Mutating an antibody Fv against a bacterial hemagglutinin

The antibody covers a surface rich in lysines and polar groups on a hemagglutinin from Gammaproteobacteria, whose sequence here may represent a single domain. At the center are a short strand and the loop that follows it, with helical residues and the target's C-terminus around them.

Target: MKEFLTQPGFGAQIKNSTQKTSQIYQGQSVYKANNNIGQVIKKGDQLYLDGQHKNHLEVFDNKGKFKAVLNLDGTVNQPKTDAAKGRKL

Starting antibody: VH: QVQLVQSGAEVKKPGSSVKVSCKASGGTLSNYDIHWVRQAPGQGLEWMGIIDVTKGHTYYNQRFKGRVTITADESTSTAYMELSSLRSEDTAVYYCARVDLRRETRIFFDVWGQGTLVTVSS VL: DIVMTQTPLSLSVTPGQPASISCRSSQSLLDNRGKNLLHWYLQKPGQSPQLLIYEASNRFSGVPDRFSGSGSGTDFTLKISRVEAEDVGVYYCMQTDEVPYTFGQGTKLEIK

Every structure and outcome described here is a computational prediction, with nothing measured. Numbering runs sequentially along each chain and follows no antibody scheme. Antibody residues are labeled heavy or light.

In the starting model, light Asp97 forms salt bridges with target Lys2 and Lys20, and light Asn32 hydrogen bonds to target Lys15 and Thr18. CDR-H3 lies against target Gln19, Thr21 and Ser22, while CDR-H2 covers more of the loop and reaches target Leu89. Each variant is compared with the parent sequence, meaning the best design so far.

Light L37D, in CDR-L1, is predicted to be neutral. Leucine rests against target Lys20, and aspartate turns that contact into a salt bridge. Elsewhere, hydrogen bonds to target Gln23 and Asn16 disappear, which may offset the new charge pair. The parent sequence is unchanged.

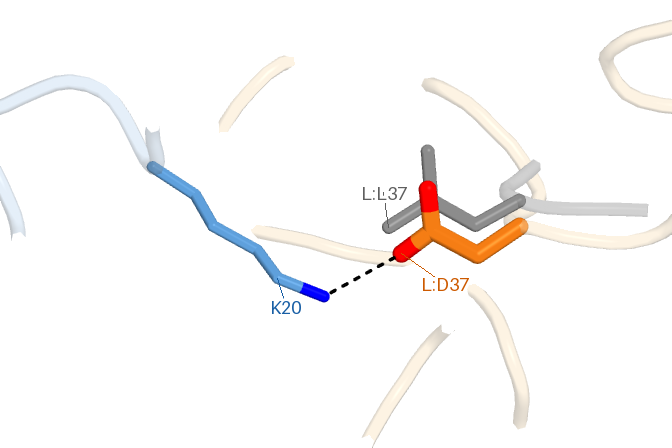
Light L37D beside target Lys20, with the old side chain in gray, the new one in orange and the target in blue. Only one of the repeated predictions is pictured each time, with dashes for its possible hydrogen bonds; the description keeps to bonds found in a majority of the models.

Light R33L lowers predicted affinity. This CDR-L1 arginine hydrogen bonds to the backbone of target Asn16 and lies against Gln19. Leucine keeps the Gln19 contact, but its side chain has neither a charge nor a hydrogen bond donor, a plausible reason for the loss. Arginine stays.

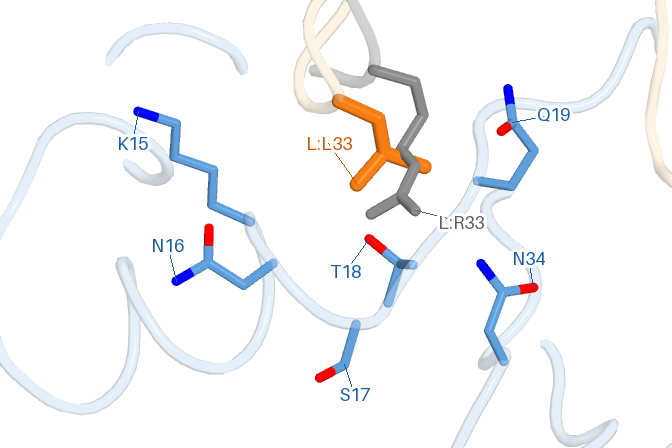
Light R33L with target Asn16, Gln19 and nearby residues.

Heavy L101R, in CDR-H3, gives a predicted gain. Both side chains only graze target Ser22, so direct contact does not explain it. The benefit may be indirect: heavy Glu104 gains a hydrogen bond between its backbone and that of target Ser22, and heavy Lys55 trades its bond to target Gln23 for one to the Leu89 backbone. The mutation joins the parent sequence.

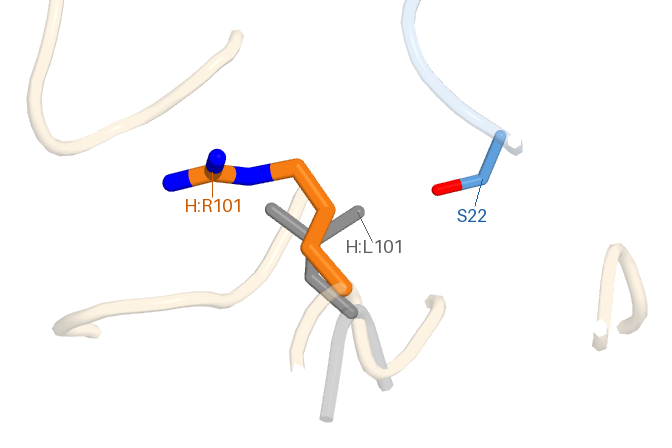
Heavy L101R beside target Ser22.

Light D97G, in CDR-L3, makes predicted binding much weaker. Glycine preserves the backbone hydrogen bond to target Lys20 but gives up the salt bridges to Lys2 and Lys20. Heavy Ile107 and light Leu30 also lose contacts. A carboxylate between these lysines probably both complements their charge and steadies the surrounding interface, and the parent sequence retains it.

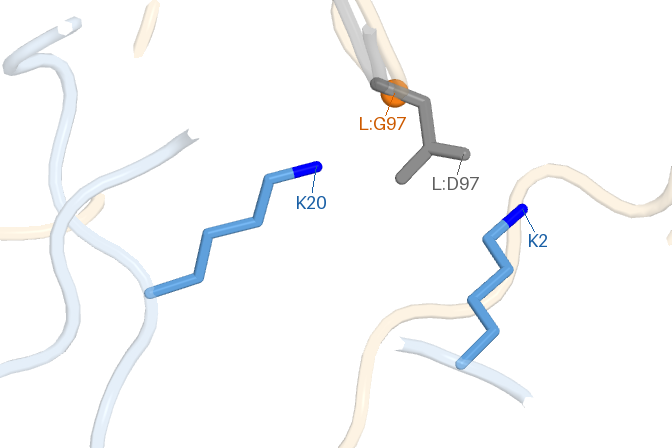
Light D97G with target Lys2 and Lys20.

Light R33Y is disfavored by the calculation. Tyrosine lies against target Thr18 and Gln19 and hydrogen bonds to Asn34, but arginine's bond to the target Asn16 backbone is gone. The new contacts apparently cannot replace a flexible, positively charged side chain, and the mutation is dropped.

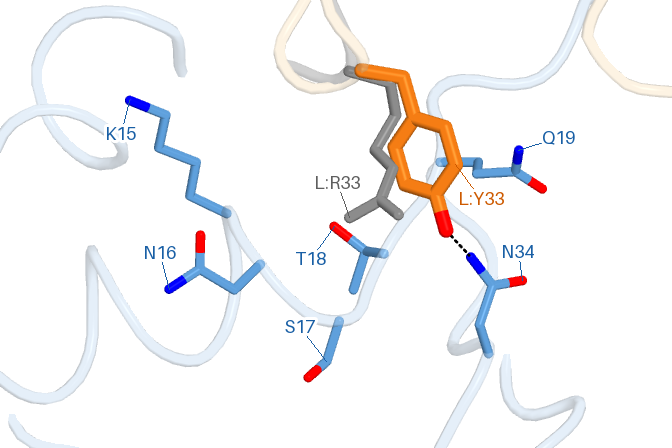
Light R33Y with target Asn16, Thr18, Gln19 and Asn34.

Heavy E104A leaves predicted affinity about the same. The CDR-H3 glutamate has a salt bridge with target Lys32 and a backbone hydrogen bond with Ser22, whereas alanine simply touches target Thr21. A salt bridge can be worth little when its attraction only repays the cost of stripping water from the charges, which may be the case here. Glutamate remains.

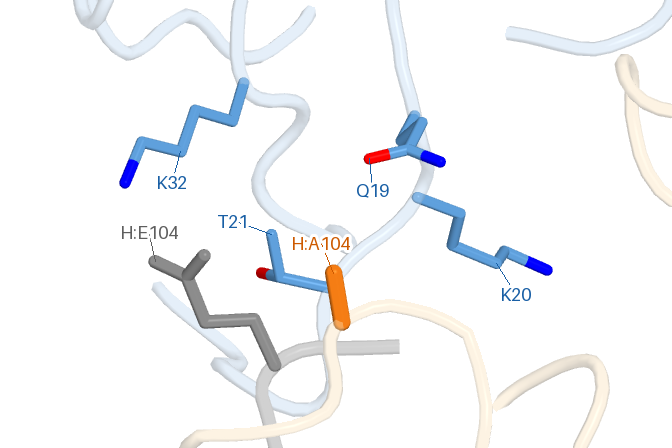
Heavy E104A with target Gln19, Lys20, Thr21 and Lys32.

For light L29Q, in CDR-L1, the prediction is neutral. Leucine and glutamine each make only glancing contact with target Lys2, so the added polar group seems to have no useful partner. The parent sequence keeps leucine.

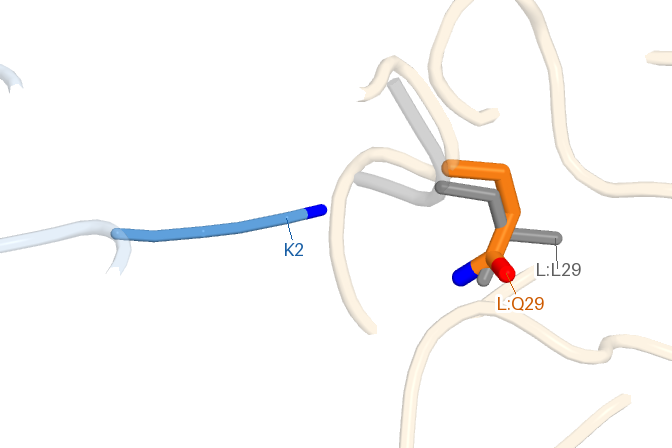
Light L29Q beside target Lys2.

Light Y101W, in CDR-L3, is predicted to be beneficial. Tyrosine brushes target Ser22 and Ile24, while tryptophan has no consistent target contact in this model. The only added contact is between light Asn32 and target Lys15. The larger ring might support the antibody's loops, but the contacts leave the gain unexplained. Tryptophan is carried forward.

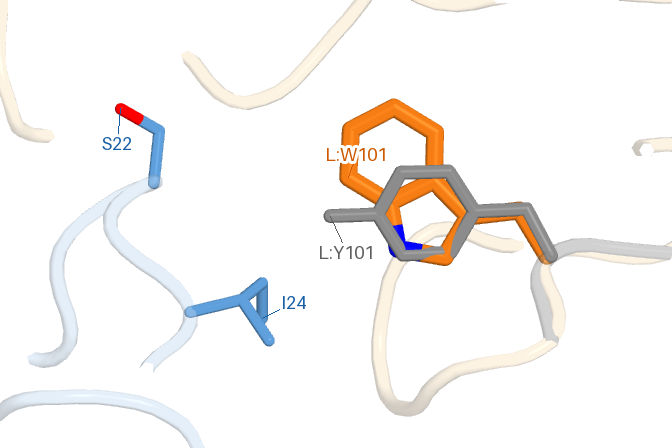
Light Y101W with target Ser22 and Ile24.

Heavy H57L, in CDR-H2, brings a predicted loss. Both residues sit against target Tyr25, and nearby packing shifts a little. Histidine's flat, polar ring may suit the tyrosine better than a branched aliphatic group does, although the contacts do not settle this. Histidine is retained.

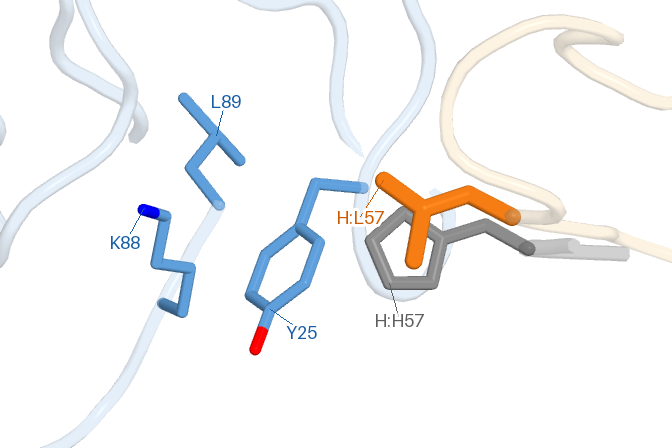
Heavy H57L with target Tyr25, Lys88 and Leu89.

With light N32D, predicted binding is weaker. This CDR-L1 asparagine fits against target Leu5, Lys15 and Tyr31, bonding to the backbones of Lys15 and Thr18 and to the Thr18 side chain. Aspartate keeps the side-chain bond and the Tyr31 contact and gains a bond to the target Lys20 backbone, but loses the rest. The likely reason is that an amide can donate hydrogen bonds to backbone carbonyls and a carboxylate cannot. Asparagine stays.

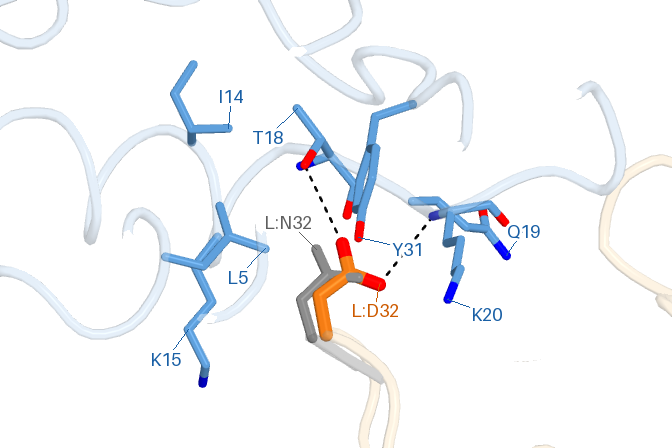
Light N32D with target Leu5, Lys15, Thr18, Lys20 and Tyr31.

Light N32W is predicted to be strongly deleterious. The calculation yields no reliable binding arrangement, so no contacts can be assigned to tryptophan. Its bulky ring probably cannot fit where asparagine bonds to the target backbone. The variant is set aside.

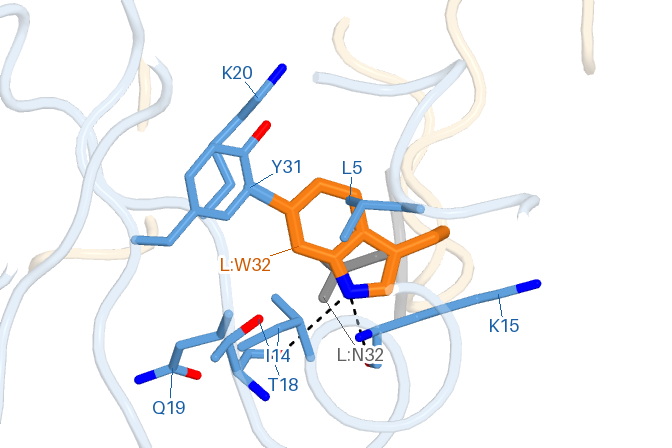
Light N32W with target Leu5, Lys15, Thr18 and Tyr31.

Heavy D33N, in CDR-H1, makes no appreciable difference to predicted affinity. Aspartate scarcely reaches target Ser22, whereas asparagine hydrogen bonds to its backbone, and heavy Tyr59 gains contact with target Ile24. The new bond may merely replace one with water. Aspartate remains in the parent sequence.

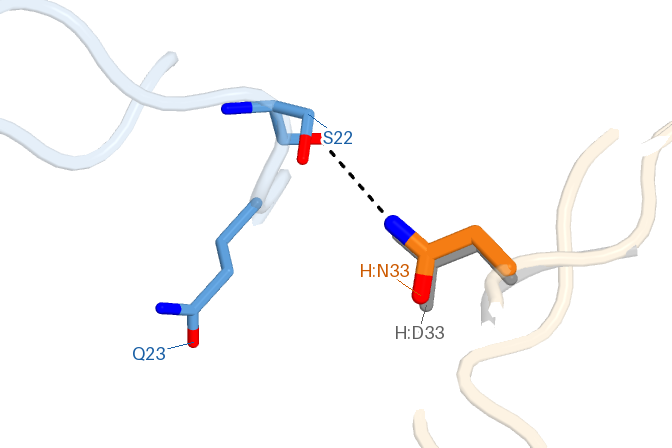
Heavy D33N with target Ser22 and Gln23.

Combining heavy Y59A, light N32D and light L37D produces a large predicted loss. In the parent sequence, heavy Tyr59 covers target Gln26 and Gly27, light Asn32 bonds to target Lys15 and Thr18, and light Leu37 meets target Lys20. The variant cannot be placed on the target with confidence. Light N32D was already disfavored alone, and removing the tyrosine ring may compound that, but the contributions cannot be separated. The combination is dropped.

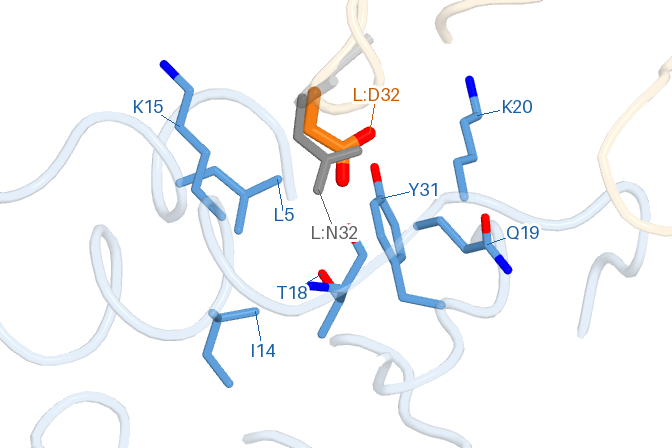
Light N32D in the combined variant, with target Lys15, Thr18, Lys20 and Tyr31.

Light R33K is neutral in the calculation. Lysine keeps the hydrogen bond to the target Asn16 backbone while losing contact with Gln19. Leucine and tyrosine did the reverse and were disfavored, suggesting that a long, positively charged donor matters more here than packing. The parent sequence continues with arginine.

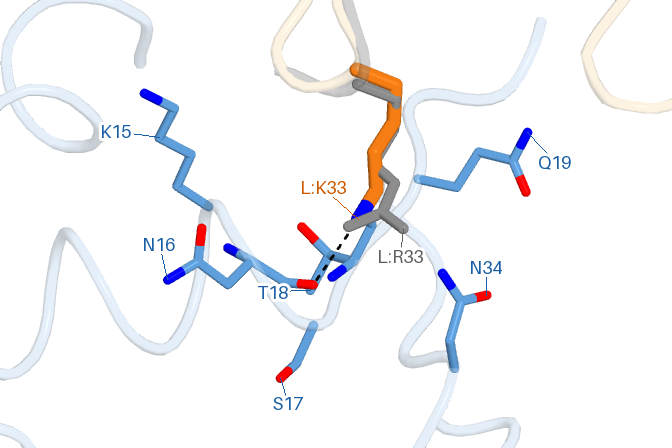
Light R33K with target Asn16, Gln19 and nearby residues.

Together, light S28W, L37D and V99T raise predicted affinity. Light Trp28 keeps serine's hydrogen bond to target Lys2, made through the antibody backbone. Light Asp37 replaces leucine's packing with a salt bridge to target Lys20. Light Thr99, in CDR-L3, is shaped like valine and still touches target Ile24 and Gly27, while its hydroxyl adds a bond to the Gly27 backbone.

Around them, heavy Ile50, heavy Arg101 and light Asp31 gain contacts, while heavy Thr105 and light Asn32 lose some. No single mutation can take the credit, and light L37D alone was neutral in an earlier background. All three enter the parent sequence.

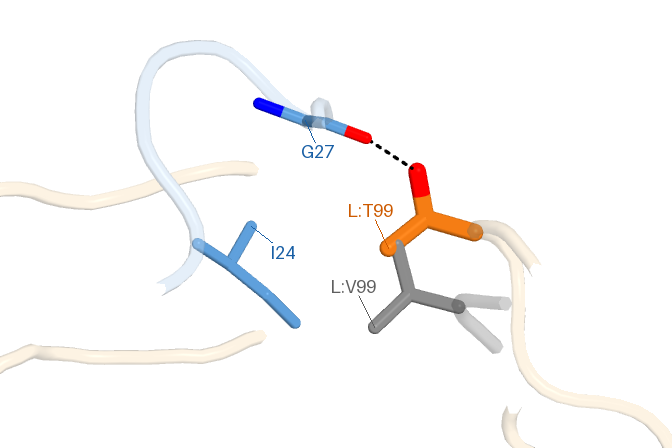
Light V99T with target Ile24 and Gly27.

Heavy D33I sharply lowers predicted affinity. Like aspartate, isoleucine makes only marginal contact with the target loop, yet heavy Arg101 loses its packing against target Ser22 and Gln23, and heavy Ile107 leaves target Lys20. Since asparagine was tolerated, lost charge alone is an unlikely cause. A branched, nonpolar side chain may instead disturb the neighboring CDR-H3. Aspartate is kept.

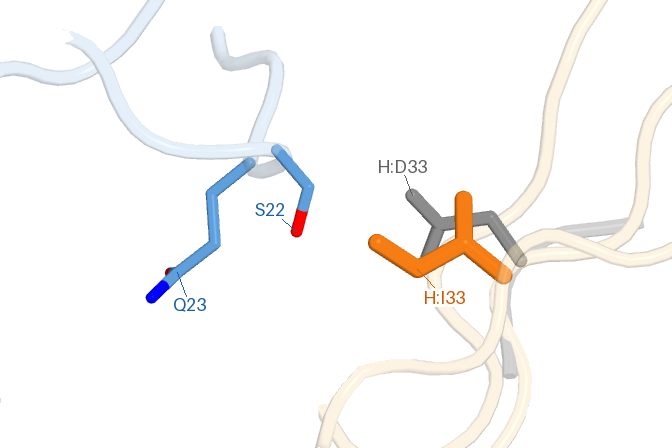
Heavy D33I with target Ser22 and Gln23.

The variant carrying heavy Y59I, heavy R101K and light D31K is strongly disfavored by the calculation. Heavy Ile59 touches target Ile24 in place of Gln26 and Gly27. Heavy Lys101 only skims target Ser22, where arginine now lies against Ser22 and Gln23 and hydrogen bonds to Gln23. Light Lys31 loses aspartate's contact with target Lys20 and brings positive charge near Lys15. Any of these could contribute, and none is adopted.

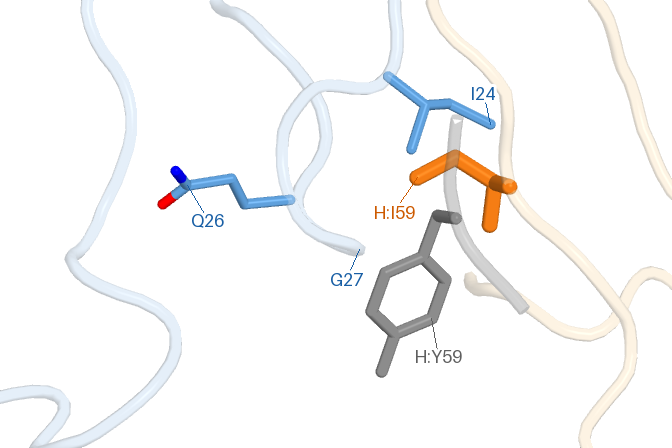
Heavy Y59I with target Ile24, Gln26 and Gly27.

Heavy E104D leaves predicted binding essentially unchanged. The shorter acid retains the backbone hydrogen bond with target Ser22 and touches Thr21, but loses the Lys32 salt bridge. As with alanine, that charge pair appears dispensable. Glutamate stays.

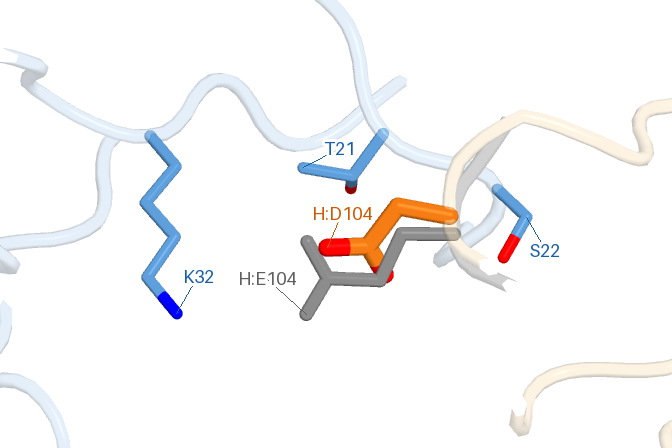
Heavy E104D with target Thr21, Ser22 and Lys32.

The best design overall carries heavy L101R with light S28W, L37D, V99T and Y101W. Its predicted binding is much stronger than that of the starting antibody, and its interface is modelled with confidence.

Final antibody: VH: QVQLVQSGAEVKKPGSSVKVSCKASGGTLSNYDIHWVRQAPGQGLEWMGIIDVTKGHTYYNQRFKGRVTITADESTSTAYMELSSLRSEDTAVYYCARVDRRRETRIFFDVWGQGTLVTVSS VL: DIVMTQTPLSLSVTPGQPASISCRSSQWLLDNRGKNDLHWYLQKPGQSPQLLIYEASNRFSGVPDRFSGSGSGTDFTLKISRVEAEDVGVYYCMQTDETPWTFGQGTKLEIK

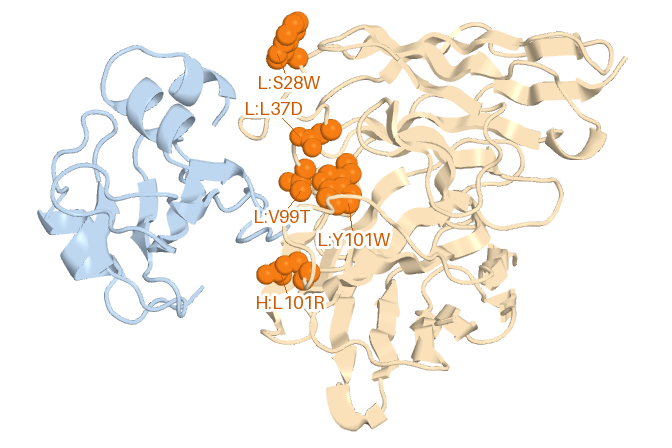
The final complex, with the target in pale blue, the antibody in pale orange and the side chains that differ from the start as orange spheres.

Against this target, the predictions favor an acidic side chain at light 97 to pair with target Lys2 and Lys20, a small amide at light 32 to bond to the target backbone, and arginine or lysine at light 33. Tryptophan is preferred to tyrosine at light 101, where it touches target Ile24 in the final model. Light Trp28, Asp37 and Thr99 are favored as a set.

Along the target loop, the predictions favor arginine at heavy 101, histidine at heavy 57 and a small polar residue at heavy 33. Heavy Tyr59 and light Asp31 may be worth keeping, though they were changed only in combinations, while heavy 104 and light 29 tolerate the substitutions tried. The calculation argues against removing the light 97 carboxylate, putting bulk or negative charge at light 32, and placing hydrophobic side chains at position 33 of either chain.